Interviewer: The target is an HRDC domain-containing protein from Lactococcus formosensis, possibly just one domain of it. Its sequence: MNRGLLKMRRLSGGCFAFGLSGDGLAHLLNPKPLLAQPPEFSRADILRFEQELTLFEQLRVWRSHATRRLRERYLGLQVFEVATNFILKRIAHERPHTMEDLDDYGLSEEVLKNYGKEILELIHEAD

The binder is a nanobody, numbered sequentially, and starts as: EVQLVESGGGVVQPGGSLRLSCVASRIIKRLKAMAWYRQTPGNQRDWLATIISERNKLYADSVKGRFTVSRDNAKNTVYLQMNSLRPEDTALYYCRDEVGDYWGQGTLVTVSS

Where is the site?

Designer: On a helical surface spanning target residues 54 to 69 and 118 to 125. All structures and outcomes here are computed, not measured. Each round's swaps are made in the incumbent, the best binder so far, and judged against it.

Interviewer: Would Ile52→Tyr with Glu98→Gln hold the target more firmly?

Designer: No, far less firmly, by prediction. In CDR2, Ile52 nestles against the target's Gln58, Val61, Trp62 and Leu122, while CDR3's Glu98 hydrogen-bonds to target His65. The variant has no reliable pose. Tyrosine may crowd that hydrophobic patch, but either swap could be responsible.

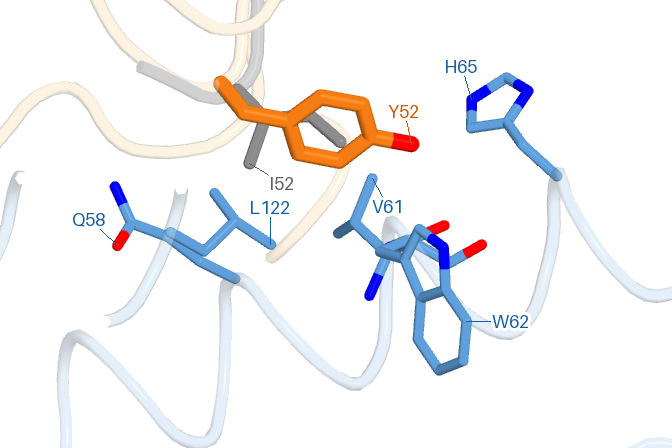
Ile52→Tyr on the incumbent's pose near target Val61, Trp62 and Leu122, with the old side chain gray, the new orange and target residues blue. In every panel, a dashed line is a polar contact in that particular model; some don't hold up in repeat predictions, and the text doesn't count them.

Interviewer: What's the likely effect of Leu31→Gly?

Designer: Likely a loss in binding. This CDR1 leucine has no steady target contact, yet the pose becomes uncertain without it. Perhaps glycine loosens the loop.

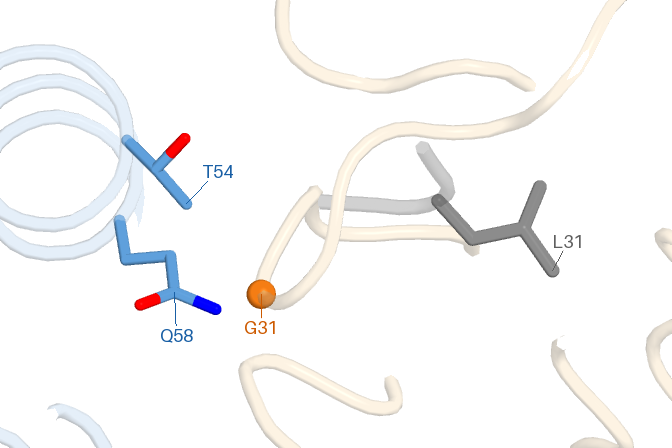
Leu31→Gly on the incumbent's pose, near target Thr54 and Gln58.

Interviewer: Would you keep or drop Ile52→Thr with Leu58→Tyr?

Designer: Drop it; predicted binding suffers badly. No dependable pose remains. Threonine offers the hydrophobic patch less surface, and tyrosine adds bulk where Leu58 meets target His65; either could hurt.

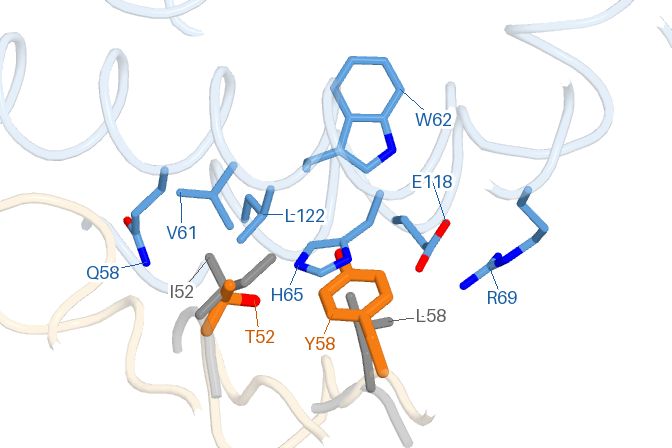
Ile52→Thr and Leu58→Tyr, with target Val61, Trp62, His65 and Leu122.

Interviewer: Do Leu31→Gly and Ala33→Pro together give a firmer hold?

Designer: Yes, the prediction is firmer, and this becomes the incumbent. Ala33 touches target Val61; proline also reaches Gln58. Gly31's backbone now hydrogen-bonds to that glutamine in place of the binder's Lys32 and Ile52. Since glycine alone hurts, proline plausibly compensates by stiffening CDR1.

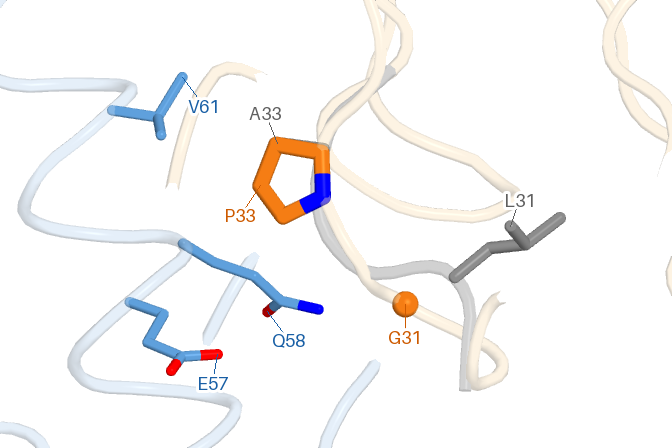
Ala33→Pro and Leu31→Gly, with target Glu57, Gln58 and Val61.

Interviewer: What should we expect from Asn56→Leu with Leu58→Asn?

Designer: Likely a gain, and both carry forward. In CDR2, Leu56 gives up asparagine's hydrogen bond to target Glu125, but lies against Glu118 as well as Leu122. Asn58 only grazes target His65, and the binder's Glu98 loses its bond to that histidine. Better hydrophobic packing may outweigh the losses, though neither swap is isolated.

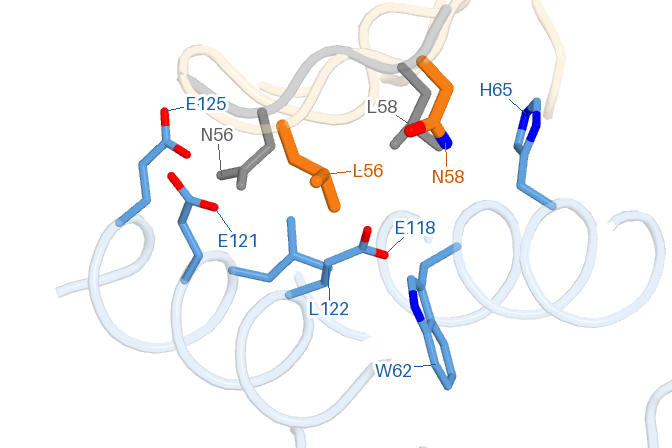
Asn56→Leu and Leu58→Asn, with target His65, Glu118, Leu122 and Glu125.

Interviewer: Keep or drop Gly31→Gln with Leu56→Tyr?

Designer: Drop it; modelled binding suffers. Gln31 retains the backbone bond to target Gln58, and Tyr56 keeps leucine's packing while adding a hydrogen bond to target Glu118. The binder's Arg55 stops packing against target Glu121, but the contacts don't clearly explain the decline.

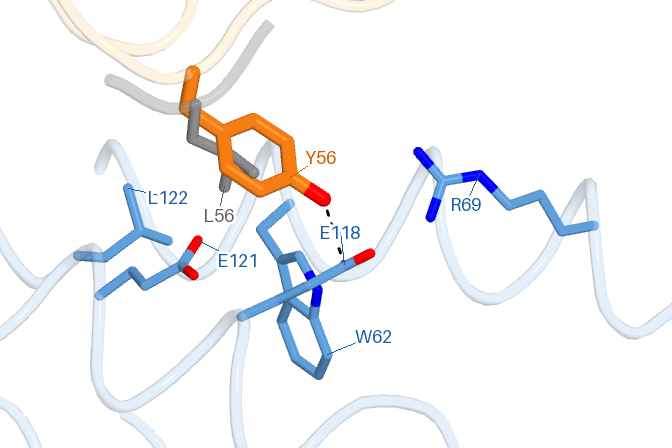
Leu56→Tyr, with target Glu118, Glu121 and Leu122.

Interviewer: Is the target bound more firmly with Val99→Asn?

Designer: No, the prediction is much weaker. CDR3's Val99 rests against target Glu57, and asparagine leaves the pose unresolved. A nonpolar group may suit the glutamate's carbon stem better than an amide does.

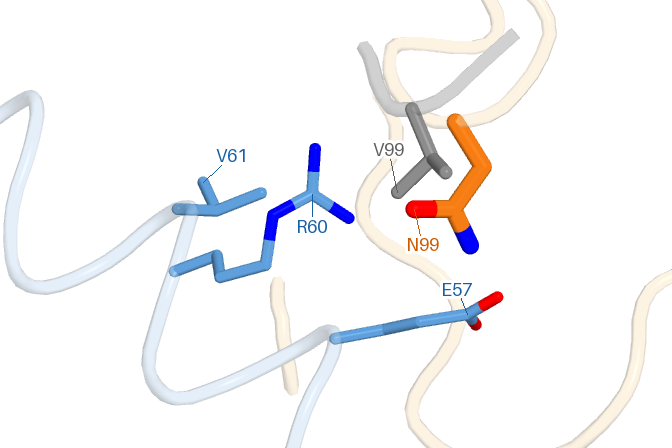
Val99→Asn on the incumbent's pose, near target Glu57, Arg60 and Val61.

Interviewer: What is Arg55→Asn likely to do?

Designer: Likely a large loss. CDR2's Arg55 lies along target Glu121 and Glu125, its backbone bonding to the latter. With asparagine the binder docks differently, and the residue merely brushes target Arg69. Those glutamates probably favor a long, positive side chain.

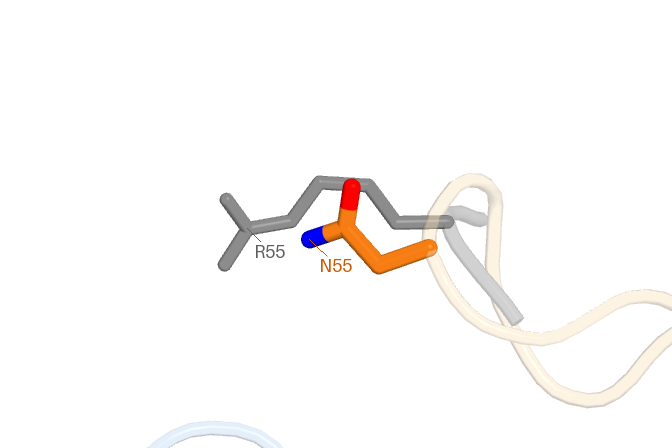
Arg55→Asn, with the old binder laid onto the new pose and no target residue close enough to draw.

Interviewer: Would you keep Glu54→Pro?

Designer: No; predicted binding suffers. Glu54, in CDR2, hydrogen-bonds to target Glu125 through its backbone, whereas proline hardly touches it. Proline lacks a backbone NH to donate, which may be why.

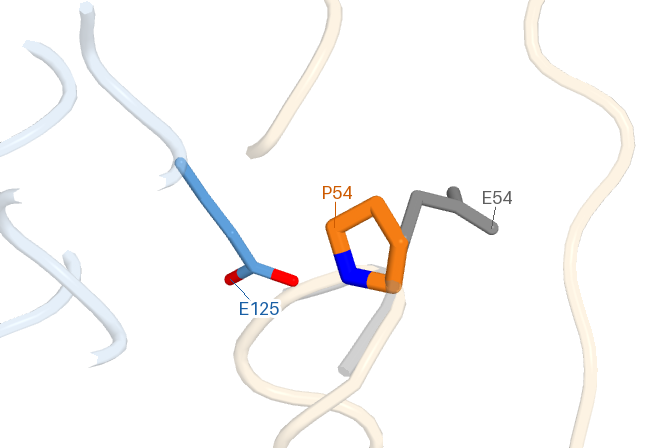
Glu54→Pro, with target Glu125.

Interviewer: Does Glu98→Asn tighten the hold?

Designer: No, the modelled hold is far looser, with no trustworthy pose. Glu98 only skims target Val61 and His65 in the incumbent, so its contacts don't explain so large a fall.

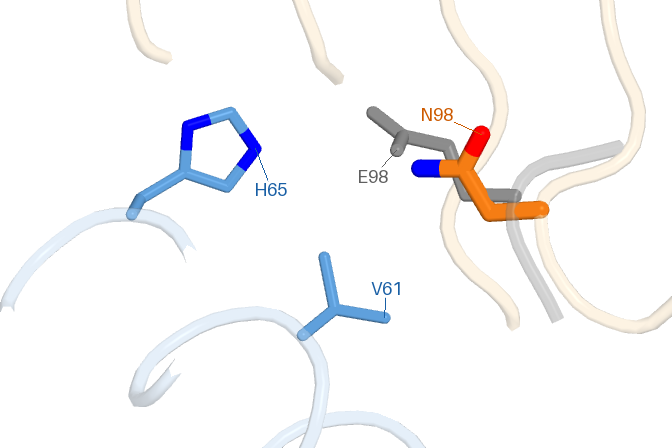
Glu98→Asn on the incumbent's pose, near target Val61 and His65.

Interviewer: And the likely effect of Pro33→Gly with Tyr59→Phe?

Designer: Likely a steep loss, with no settled pose. Glycine removes the ring that fits against target Gln58 and Val61, while CDR2's Tyr59 has no steady contact to lose. I suspect the proline's removal, but the swaps come together.

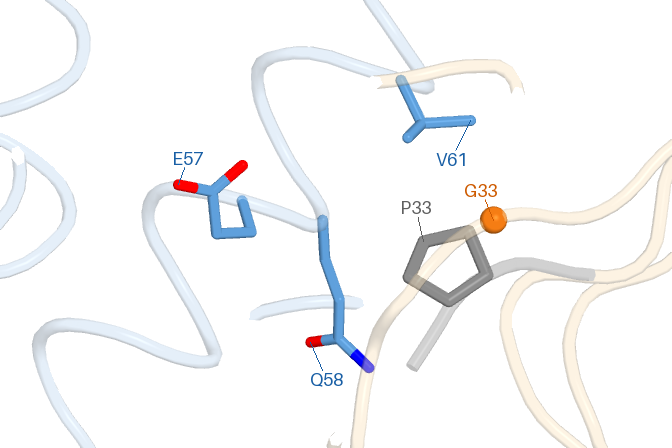
Pro33→Gly, with target Glu57, Gln58 and Val61.

Interviewer: Keep Arg55→Leu, or drop it?

Designer: Drop it; computed binding suffers greatly, and the pose is in doubt. Leucine offers carbon for packing against target Glu121 and Glu125 but, like asparagine, lacks arginine's reach and charge.

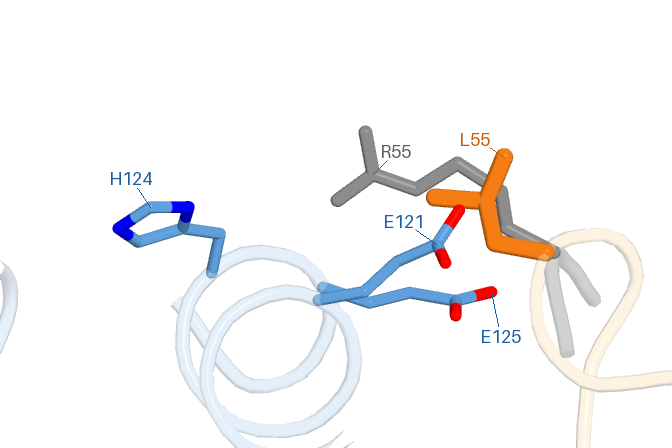
Arg55→Leu on the incumbent's pose, near target Glu121, His124 and Glu125.

Interviewer: Would Ile52→Gly with Arg55→Tyr bind more firmly?

Designer: No, far less firmly in the prediction, without a credible pose. Glycine strips away the side chain covering target Val61, Trp62 and Leu122, and tyrosine removes the positive charge beside the target's glutamates. Either might suffice.

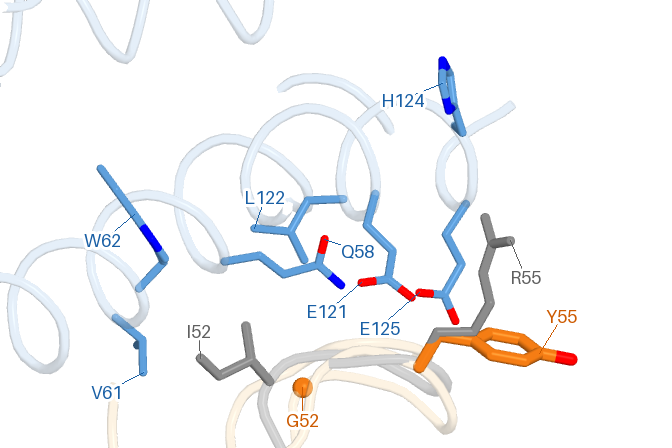
Arg55→Tyr and Ile52→Gly on the incumbent's pose, near target Val61, Trp62, Glu121, Leu122 and Glu125.

Interviewer: What would Leu56→Met probably do?

Designer: Probably weaken binding greatly. Leucine sits against target Glu118 and Leu122; methionine yields no convincing pose. Both are hydrophobic, and designs with asparagine or tyrosine here still dock, so the contacts leave this unexplained.

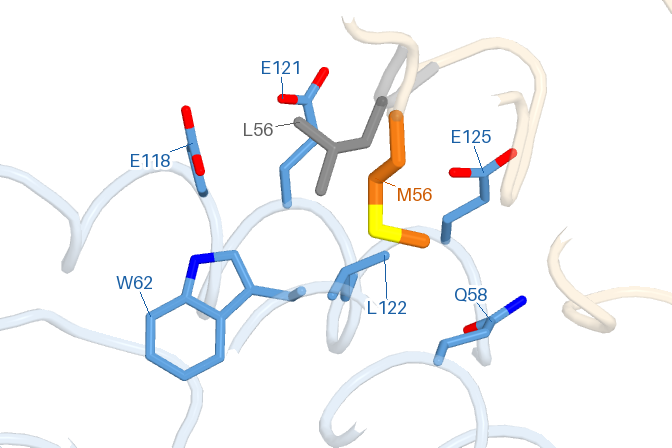
Leu56→Met on the incumbent's pose, near target Glu118, Glu121 and Leu122.

Interviewer: Is Lys29→Val one to keep or drop?

Designer: Keep it; predicted binding improves greatly, making it the incumbent. Lys29, in CDR1, only grazes target Glu50, and valine makes no steady contact. Elsewhere, the binder's Arg55 loses its packing on target Glu121. None of that explains the gain, though valine might favor a better loop shape.

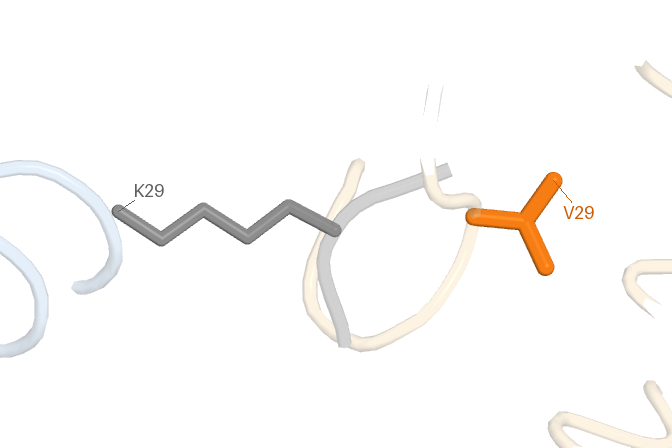
Lys29→Val, with the old binder laid onto the new pose and no target residue close enough to draw.

Interviewer: Do Ile28→Ser and Gly100→Asp make the hold firmer?

Designer: No, it's predicted to be about as firm, so the incumbent stays. Neither position, in CDR1 and CDR3 respectively, steadily touches the target before or after, which may explain the tolerance.

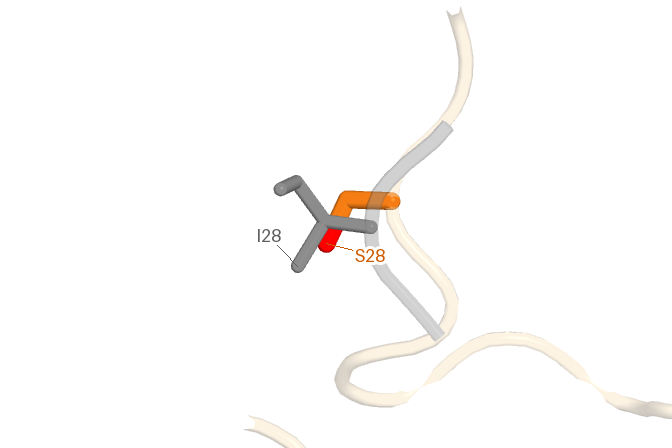
Ile28→Ser, with no target residue close enough to draw.

Interviewer: What's the likely result of Glu98→Phe with Val99→Asn?

Designer: Likely a loss. Glu98 rests on target Val61, and phenylalanine extends that to Ser64 and His65. Asn99, however, trades valine's packing on target Glu57 for glancing contacts. Its earlier showing makes asparagine the suspect, although phenylalanine isn't tried alone.

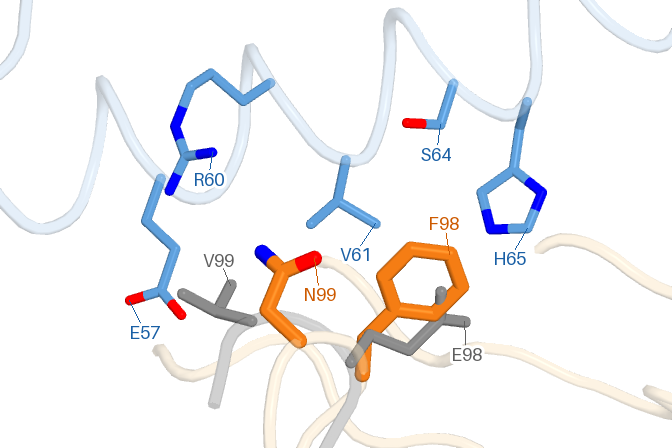
Glu98→Phe and Val99→Asn, with target Glu57, Val61, Ser64 and His65.

Interviewer: Which design is best overall?

Designer: The one carrying Lys29→Val, Leu31→Gly, Ala33→Pro, Asn56→Leu and Leu58→Asn. It is predicted to bind far better than the start, with a confidently modelled interface: EVQLVESGGGVVQPGGSLRLSCVASRIIVRGKPMAWYRQTPGNQRDWLATIISERLKNYADSVKGRFTVSRDNAKNTVYLQMNSLRPEDTALYYCRDEVGDYWGQGTLVTVSS

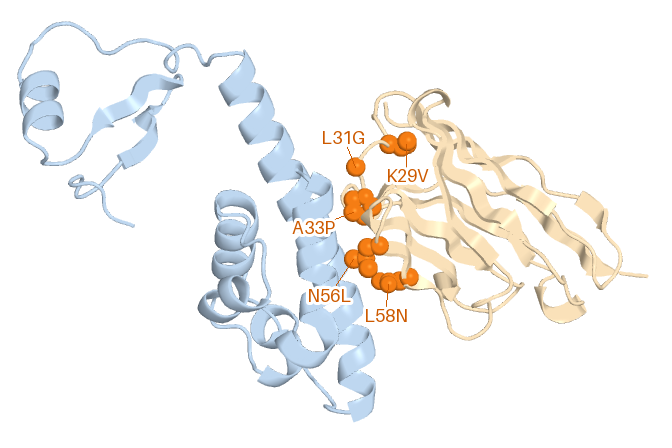
The final complex, with the target pale blue, the binder pale orange and side chains that differ from the start as orange spheres.

Interviewer: So what does this target want from a binder?

Designer: The predictions favor a hydrophobic center, with the binder's Ile52 against target Val61, Trp62 and Leu122, and Leu56 against target Glu118 and Leu122. Beside it they favor long, positive Arg55, forming a salt bridge with target Glu121, while the binder's Ser53 and the backbones of Glu54 and Arg55 hydrogen-bond to target Glu125.

In CDR1 they favor Pro33 against target Gln58 and Val61, accompanied by Gly31, and valine at 29 despite its lack of contact. In CDR3 they favor Glu98 on target Val61 and nonpolar Val99 on target Glu57. The binder's Trp47, Thr50 and Asn58 surround target His65.

By the same predictions, avoid uncharged replacements for Arg55, proline at 54, methionine at 56, asparagine at 98 or 99, and Gly31 without Pro33. Be wary of replacing Ile52 too: every variant that does so fares far worse, though each carries a second swap.